Redesigning a nanobody against a Sphingomonas HxlR-type protein

The target was an HTH hxlR-type domain-containing protein from Sphingomonas.

Target sequence: MTISDDCAVTREDPLEKIEGRWTLQILLRLNAGEHRFSDLRSAIPRVSANILTDRLRTLERAGLVERRHLPPPHASHIYMLADLAAGLKPALDALSRWCAETRKAPLPARSTG

Starting nanobody, numbered sequentially along the chain rather than by an antibody scheme: QVQLVESGGGLVQAGGSLRLSCAVSGRTSSVRLVGWFRQAPGKEREFVAGIGVLSGRTYVADSAKGRFTISRDNAKNSVYLQMDSLKPEDTALYYCAALGPGRFYNYDSPEYYAYWGQGTQVTVSS

Folding the sequences together gives this model.
């Protein structure tokens, strides 16, 4: 049995850029537009701040996420998909459709009749 | 709660231009993207263009690229859709909608938008 040339020769497997717990959830949220750090924490309530920070840094270094500092009065950072992530959008949209189809059970209205 | 009010629709000849406006009010601090959708008779709502309220990054559907431009005026909390080179197939009811934090995975699915305007009619005659 021989090891595949893809595994032995490739300097970097593109899938490694999107591996790791919470990475798909982050990318899916950013596929819907810009987010502050707190927006991502609220949207992914089980992620710790330390893990979210680490994942965002990794995605930024991989060129998939852009961080922008907003000027005063907000003076905060926002995150969005980088231009180089354009190739991921069709895949993220397909996952989005699958998630929507899987989540079919409607919630009761706030004022139940 | 976010309110959106569209204006600027009307009747225009093919090749003409219109500018739609969307005034956004209420709890606007929870809005991240304002999008324009359109619905022609017998068809589903489709995404046209959107703009990030913090960054100003724009998103334009393939059918509108090169013809439609989205922008915003921060001072007026308003979003504009400039529509040029209009065609009869652009005839539709145009809605603006707001997308905030929540369980959503893209900006072009209307079911993710919680807040909608009442729409403004655009009619393009040949």
């Amino acid at each position: 049995m021989t090891i595949s040339d893809d595994c032995a020769v490739t300097r970097e497997d593109p899938l490694e850029k999107i591996e790791g717990r919470w990475t798909l959830q982050i990318l899916l949220r950013l596929n819907a537009g810009e987010h502050r750090f707190s927006d991502l924490r609220s949207a992914i309530p089980r992620v710790s701040a330390n893990i979210l920070t680490d994942r965002l840094r990794t995605l930024e270094r991989a060129g998939l996420v852009e961080r922008r500092h907003l000027p005063p009065p907000h003076a905060s950072h926002i995150y969005m998909l980088a231009d180089l992530a354009a190739g991921l959008k069709p895949a993220l949209d397909a996952l989005s459709r699958w998630c929507a189809e899987t989540r079919k059970a409607p919630l009761p209205a706030r004022s139940t009749g | 709660q976010v309110q959106l009010v569209e204006s600027g629709g009307g009747l225009v000849q093919a090749g003409g231009s219109l500018r739609l406006s969307c005034a956004v009010s209420g709890r606007t601090s929870s809005v991240r993207l304002v999008g324009w959708f359109r619905q022609a008779p017998g068809k589903e709502r489709e995404f046209v263009a959107g703009i990030g309220v913090l960054s100003g990054r724009t998103y334009v559907a393939d059918s509108a690229k090169g013809r439609f431009t989205i922008s915003r005026d921060n001072a007026k909390n308003s979003v504009y859709l400039q529509m040029d080179s209009l065609k009869p197939e652009d005839t539709a009811l145009y809605y603006c909608a707001a997308l905030g934090p929540g369980r959503f995975y893209n900006y072009d699915s209307p079911e993710y938008y919680a807040y909608w305007g009442q729409g403004t009619q655009v009619t393009v005659s040949s």

All structures and outcomes here came from computational predictions, and none was measured.

Round 1 made the change S55G in CDR2 of the nanobody, and predicted affinity decreased. Ser55 had hydrogen bonded to target Glu34 through its side chain and rested against target Met80. Glycine kept the backbone hydrogen bonds to target Glu34 and Arg68 but could supply neither side-chain contact. The loop's other contacts shifted too: binder Gly56 and Arg57 gained backbone bonds to Glu34, while Val53 lost its own and Leu54 left target Leu70. The small hydroxyl side chain probably helped hold CDR2 in place. The starting design remained the template, the best design so far and the one on which the next change was made.

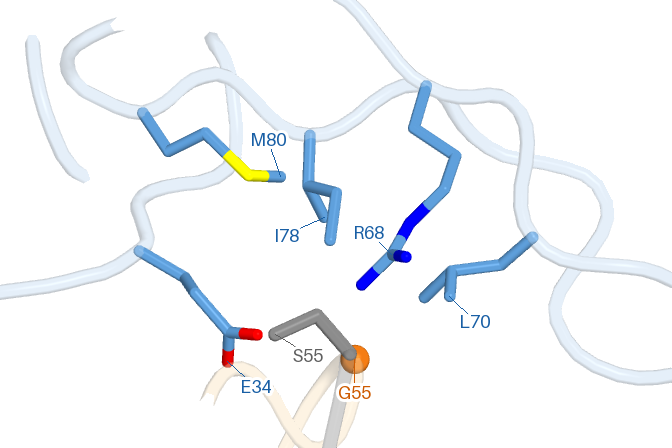
S55G near target Glu34, Arg68 and Met80, with the old side chain in gray, the new one in orange and target residues in blue. Each close-up shows one of several predicted models, with close polar atoms joined by dashes; the text counts only contacts that most of the models share.

Round 2 combined R103G and F104Y in CDR3, and the modelled interaction got stronger. Binder Arg103 had only grazed target Arg29 and the target's own Arg103, both positive like itself. Glycine removed that charge and lay lightly by target Leu28 and Arg29. Phe104 had sat against target Ala32 and His35, whereas Tyr104 occupied a different site, among the helical residues Gln25, Leu28, Arg29, Ser96 and Cys99, and hydrogen bonded to Arg29. It largely took over the place of binder Tyr105, which let go of Leu28, Arg29 and Asn31.

A tyrosine suits such a mixed site, with a ring for the nonpolar surfaces and a hydroxyl for polar partners. Glycine may also have allowed the loop to rearrange, so the gain could not be assigned to either change alone. Both were carried into the template.

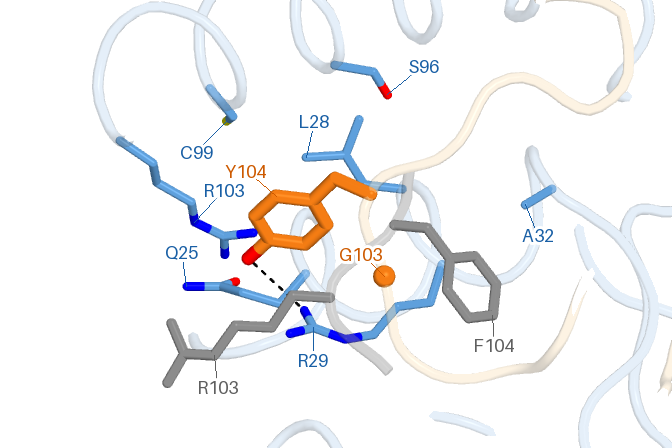
R103G and F104Y with target Gln25, Leu28, Arg29, Ala32, Ser96, Cys99 and Arg103.

In round 3, R32N in CDR1 sent computed binding down. Binder Arg32 had lain along target Glu34 and formed a salt bridge with Asp39, although it also came close to the positive Arg36. The shorter, neutral asparagine made only a hydrogen bond to the backbone of Glu34, and binder Leu54 lost its packing against that residue. Here the salt bridge and packing seemed to be worth more than relief from the nearby like charge. The template kept Arg32.

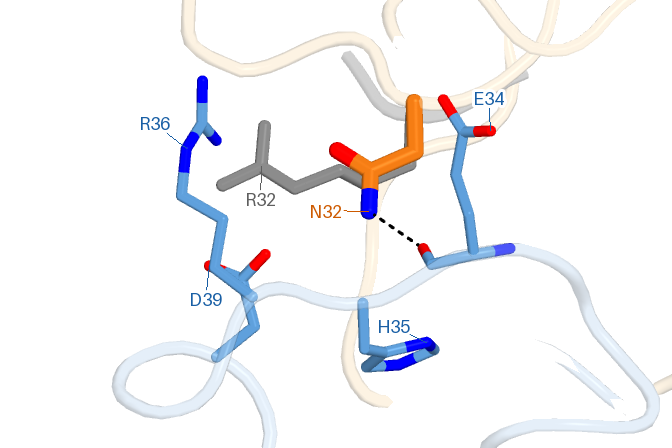
R32N beside target Glu34, His35, Arg36 and Asp39.

Round 4 paired N106R with Y107G in CDR3, and predicted binding was greatly reduced. Asn106 had rested on target Asp93. Arginine touched both Asp93 and Ser96, but brought its charge close to target Arg97. Tyr107 had leaned on target Lys89, and the glycine that replaced it merely brushed Ala32. Binder Asp108 also lost its salt bridge to Lys89, and Tyr104 its contact with target Gln25. Charge repulsion and removal of the aromatic ring were both plausible causes, and this round could not separate them. Neither change was kept.

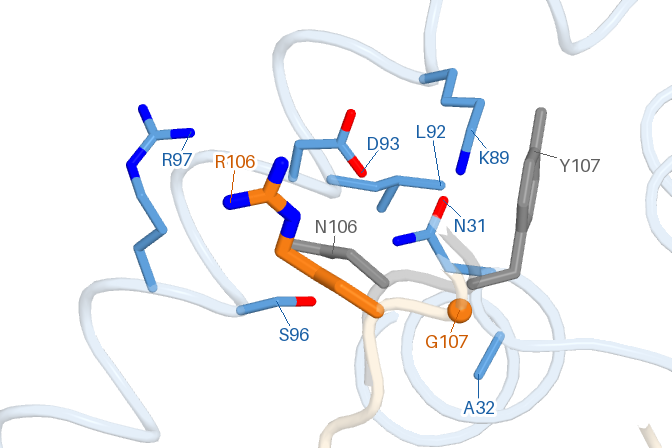
N106R and Y107G with target Ala32, Lys89, Asp93, Ser96 and Arg97.

Y105R, in round 5, was predicted to destabilize the complex severely. In the template, this CDR3 tyrosine lay against target Ala32. With arginine there, the nanobody could not be placed reliably on the target, so there were no new contacts to interpret. A flexible, charged side chain may be a poor substitute for a ring beside a small nonpolar residue, particularly on a target face that already carries several positive charges. Tyr105 stayed.

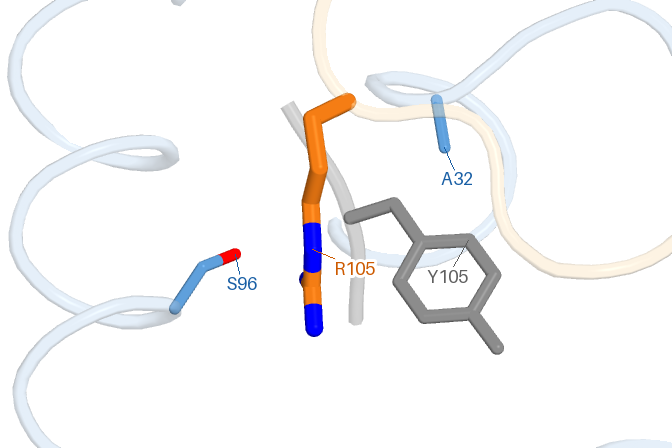
Y105R near target Ala32 and Ser96.

Round 6 introduced Y104F and N106Y, and predicted affinity decreased sharply. No trustworthy binding arrangement emerged. The change at 104 removed the hydroxyl from the tyrosine that had hydrogen bonded to target Arg29, while the change at 106 put a large ring where a small amide had met target Asp93. Either could have disturbed CDR3. Phenylalanine at 104 had been compatible with a defined complex in the starting design, though with different neighbors in the loop. The template was left as it was.

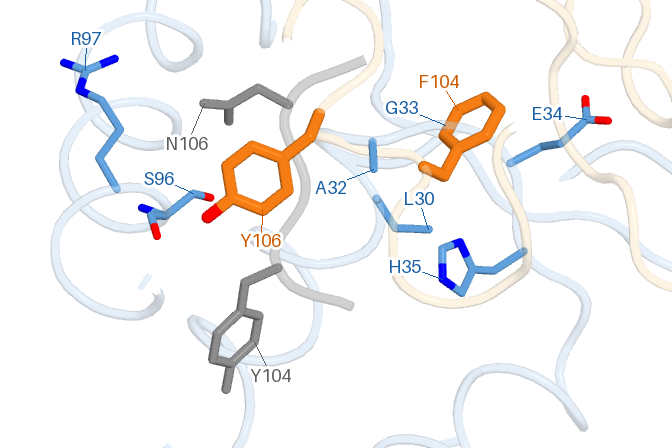
Y104F and N106Y, with the variant laid onto the earlier design's pose, near target Ala32, His35, Ser96 and Arg97.

With G103R and S109D in round 7, the modelled interaction got weaker. Where binder Gly103 had made only light contact, the restored arginine lay against target Arg29 and formed a backbone hydrogen bond to it, but again approached the positive charge of target Arg103. Binder Tyr105 gained a backbone bond to target Ala32, and Tyr104 lost touch with Gln25. Neither serine nor aspartate at binder position 109 had a consistent target contact. The result was compatible with a penalty for crowding arginines together, although an indirect effect of Asp109 on the loop could not be excluded. Both changes were dropped.

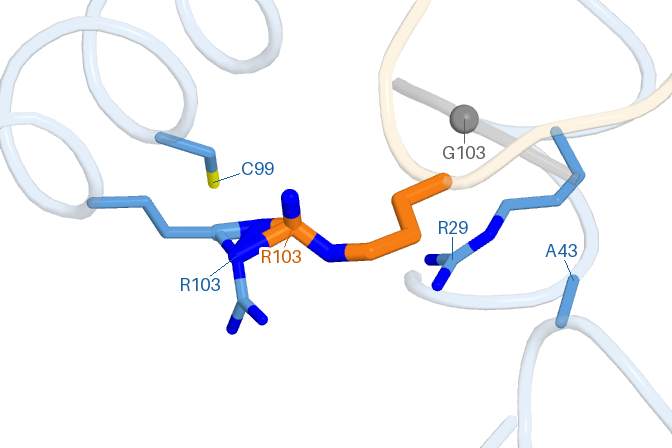
G103R with target Arg29, Ala43, Cys99 and Arg103.

Round 8 tested N106I alone, and computed binding went up. Asparagine had contacted only target Asp93, whereas isoleucine spread across Asp93, Ser96 and Arg97 on the same helix. These are polar residues, but their side chains contain carbon segments that a compact hydrophobic group can cover. The branched isoleucine probably fitted that surface more closely, without adding a charge next to Arg97. Ile106 joined Gly103 and Tyr104 in the template.

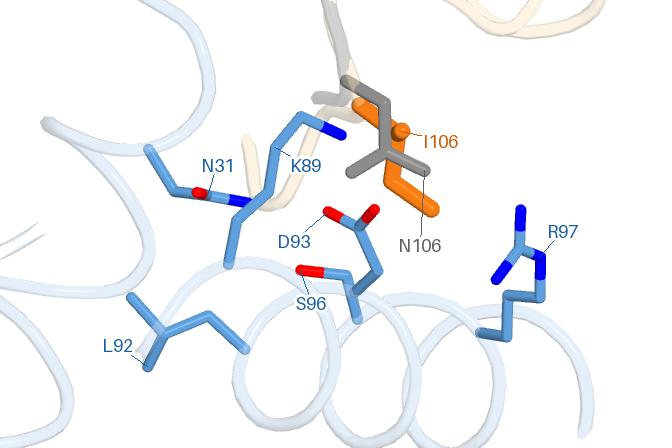
N106I against target Asp93, Ser96 and Arg97.

Round 9 brought P101Y and Y112W into CDR3, and predicted binding was reduced by a wide margin. Pro101 had nestled against target His35 and Asp39, and tyrosine retained only the Asp39 contact. Binder Gly102 lost its backbone hydrogen bond to His35, while Arg32 gave up its salt bridge with Asp39 and moved toward target Gly33 and His35. At binder position 112, tryptophan settled against target Ala100, which tyrosine had only skimmed. The lost contacts clustered around position 101, suggesting the proline replacement as the cause, but the two changes were not separated. Neither was adopted.

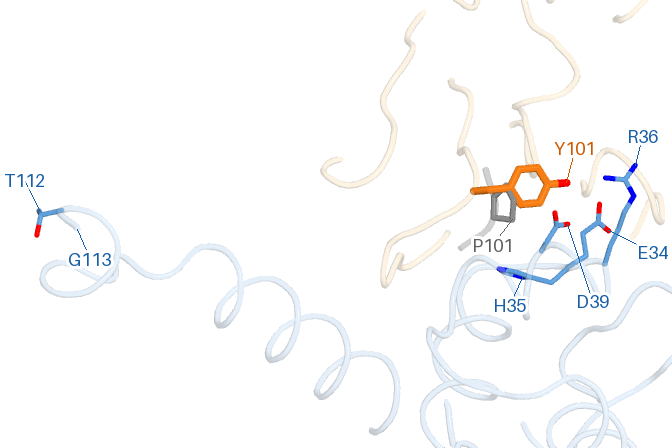
P101Y near target Glu34, His35, Arg36 and Asp39.

Round 10 applied R32N to the template that now carried Ile106, and predicted binding was essentially unchanged. As in round 3, asparagine exchanged the salt bridge with target Asp39, the packing along Glu34 and the proximity to Arg36 for a hydrogen bond to the Glu34 backbone. This time binder Leu54 kept its contact with Glu34, while Tyr105 lost its contact with target Ala32. The contacts did not clearly explain the different outcomes, but the value of the salt bridge appeared to depend on the rest of the design. With nothing gained, Arg32 was retained.

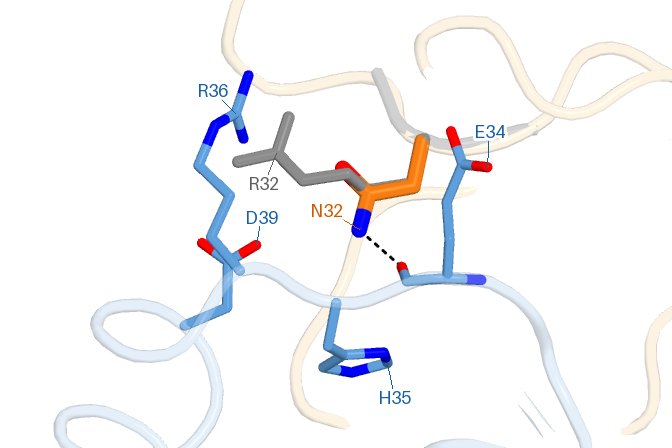
R32N in the Ile106 template, with target Glu34, His35, Arg36 and Asp39.

In round 11 the change was S109P, and computed binding went down steeply. This CDR3 serine had only a marginal contact with target Arg97, yet the proline variant yielded no dependable complex. Lost contacts could hardly account for that. Proline restricts the backbone and removes its amide hydrogen, so it may have distorted the stretch of loop that presents binder residues 106 to 108. The template kept Ser109.

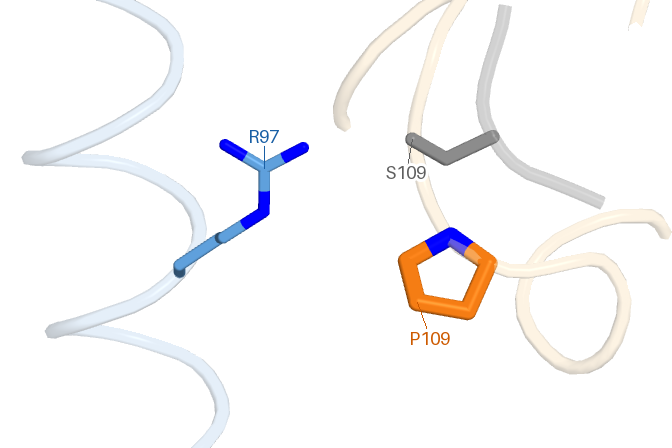
S109P near target Arg97, with the variant laid onto the earlier design's pose.

I106Q followed in round 12 and made the modelled interaction much weaker. Glutamine contacted target Asp93 but gave up the coverage of Ser96 and Arg97 that isoleucine had provided. Farther along the loop, binder Gly102 lost a backbone hydrogen bond to target Arg29. Both amides tried at 106, asparagine and glutamine, thus contacted only Asp93 and fared worse than isoleucine, which supported the idea that this spot rewards compact nonpolar packing. Ile106 stayed in place.

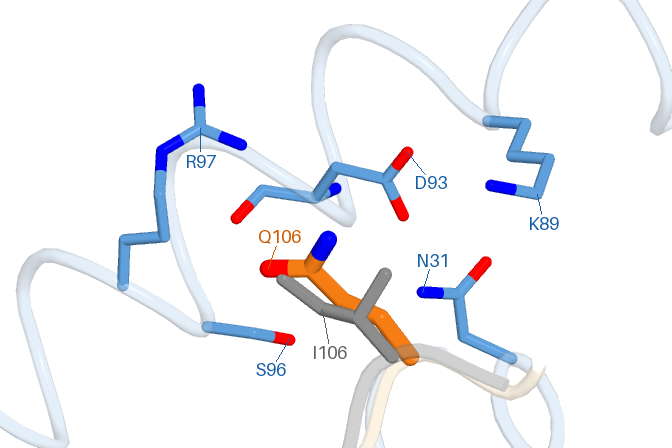
I106Q with target Asp93, Ser96 and Arg97.

Round 13 made the change Y105F, which left predicted affinity about the same. Tyrosine had rested on target Ala32, and phenylalanine made only glancing contacts with Leu28, Ala32 and Ser96. The hydroxyl therefore seemed dispensable in this template. Set beside the arginine of round 5, the result suggested that an uncharged ring was the useful feature at 105, perhaps partly as a support for the loop. The template continued with tyrosine.

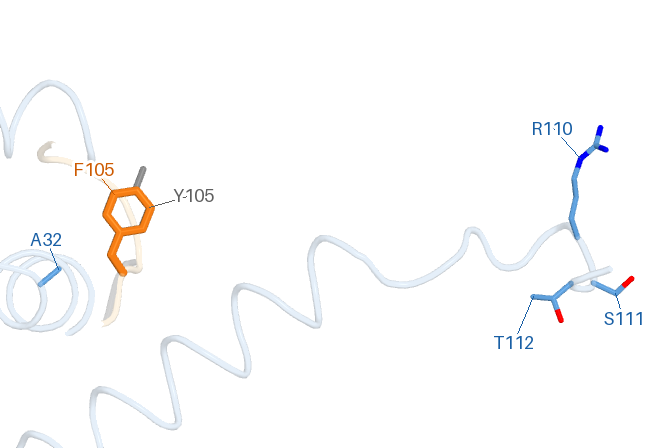
Y105F near target Ala32.

Round 14 joined Y105F to I106Y, and the pair was predicted to destabilize the complex greatly. The template's contacts, from Tyr105 to target Ala32 and from Ile106 to Asp93, Ser96 and Arg97, could not be followed because the variant had no reliable position on the target. Since Y105F alone had been neutral, tyrosine at 106 was the likely cause, by itself or in combination. It had also been present in round 6, and its ring may be too bulky for the space against the helix. Both changes were discarded.

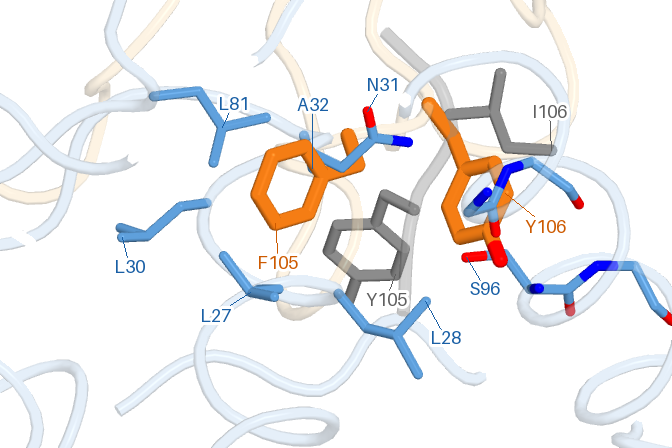
Y105F and I106Y, with the variant laid onto the earlier design's pose, near target Ala32, Asp93, Ser96 and Arg97.

Round 15 combined G52Q in CDR2 with G103Y in CDR3, and predicted affinity decreased markedly. Gly52 had lain just within reach of target Glu34, and Gly103 of Leu28 and Arg29. Once both carried large side chains, the predicted placement became too uncertain to read. Glycines can matter despite making little contact, because they leave room and permit backbone angles that other residues disfavor. Which replacement did the damage was unresolved, and both glycines were kept.

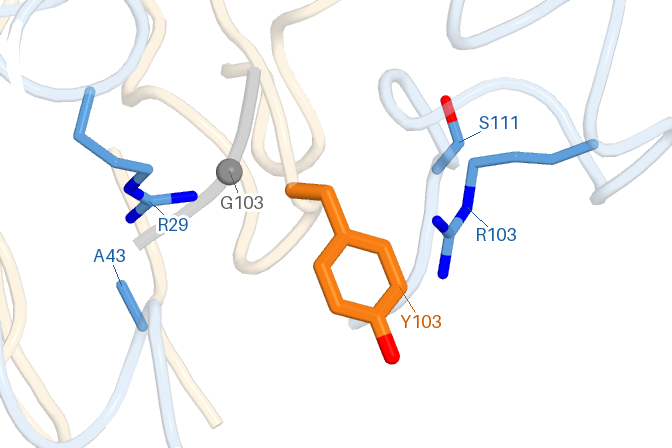
G103Y near target Arg29, Ala43 and Arg103.

With D108E in round 16, predicted binding was improved. Glutamate at this CDR3 position did what aspartate had done, forming a salt bridge with target Lys89 while lying near the like-charged Asp93. Its extra methylene may have allowed a better geometry, though the local contacts did not show why it was preferred. In CDR2, binder Arg57 regained a salt bridge with target Glu66 that the starting design had shown, and again came near Arg68, which hinted at a small shift in how the nanobody sat. Glu108 was carried into the template.

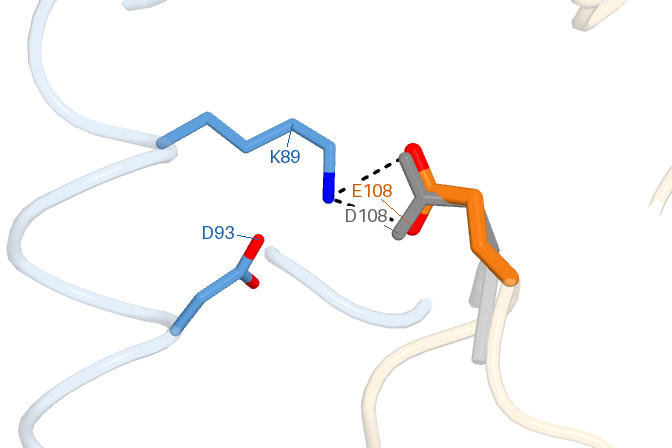
D108E with target Lys89 and Asp93.

Round 17 tried P101Q, and computed binding went down a long way. Glutamine scarcely reached target Asp39 and lost the contact with His35 that proline had made. Binder Arg32 shifted toward target Gly33 and His35, much as in round 9, and in CDR2 Leu54 and Ser55 lost their packing with target Glu34 and Met80, respectively. This single change showed that position 101 could affect all three loops, probably because the compact, rigid proline both fitted the surface and set the path of CDR3. Pro101 was retained.

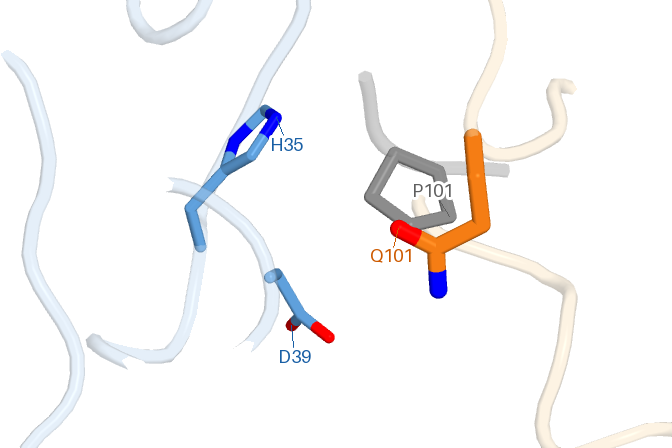
P101Q beside target His35 and Asp39.

The best design overall was the one from round 16, carrying R103G, F104Y, N106I and D108E. Its predicted binding was greatly improved over the starting nanobody, and its interface was modelled with confidence.

Final nanobody sequence: QVQLVESGGGLVQAGGSLRLSCAVSGRTSSVRLVGWFRQAPGKEREFVAGIGVLSGRTYVADSAKGRFTISRDNAKNSVYLQMDSLKPEDTALYYCAALGPGGYYIYESPEYYAYWGQGTQVTVSS

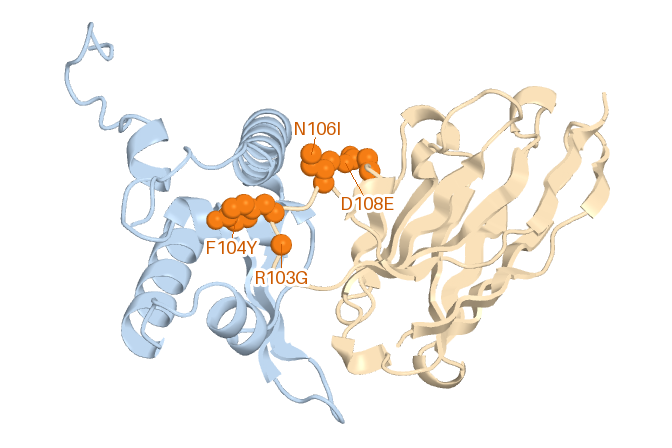
The whole final complex, with the target in pale blue, the binder in pale orange and the side chains that differ from the start as orange spheres.

The predictions favored a binder that covered the target's helices with CDR3 while holding the Glu34 loop and neighboring strands with CDR2. On the helices, the preferred arrangement had tyrosine at binder position 104, among target Gln25, Leu28, Arg29, Ser96 and Cys99, with glycine beside it at 103, although the two were only introduced as a pair. Position 105 accepted either tyrosine or phenylalanine near target Ala32. Position 106 did best with the branched, nonpolar isoleucine across target Asp93, Ser96 and Arg97. Target Lys89 was met by the ring of Tyr107 and by an acid at 108, where glutamate was preferred to aspartate.

Around the target's Glu34 loop, the predictions favored proline at binder position 101, against His35 and Asp39, and serine at 55, contacting Glu34 and Met80. Binder Leu54 covered target Leu70 and Ile78, and Arg57 paired with Glu66, but neither was varied. Arginine at binder position 32, bridging to target Asp39, was better than or about equal to asparagine, depending on the template.

The predictions disfavored glycine at binder position 55, glutamine at 101 or 106, arginine at 105 and proline at 109. Tyrosine at 106 was also a likely liability. On the weaker evidence of paired changes, they argued against placing arginine at 103 or 106 near the target's own arginines, removing the ring at 107, or putting large side chains at 52, 101 and 103.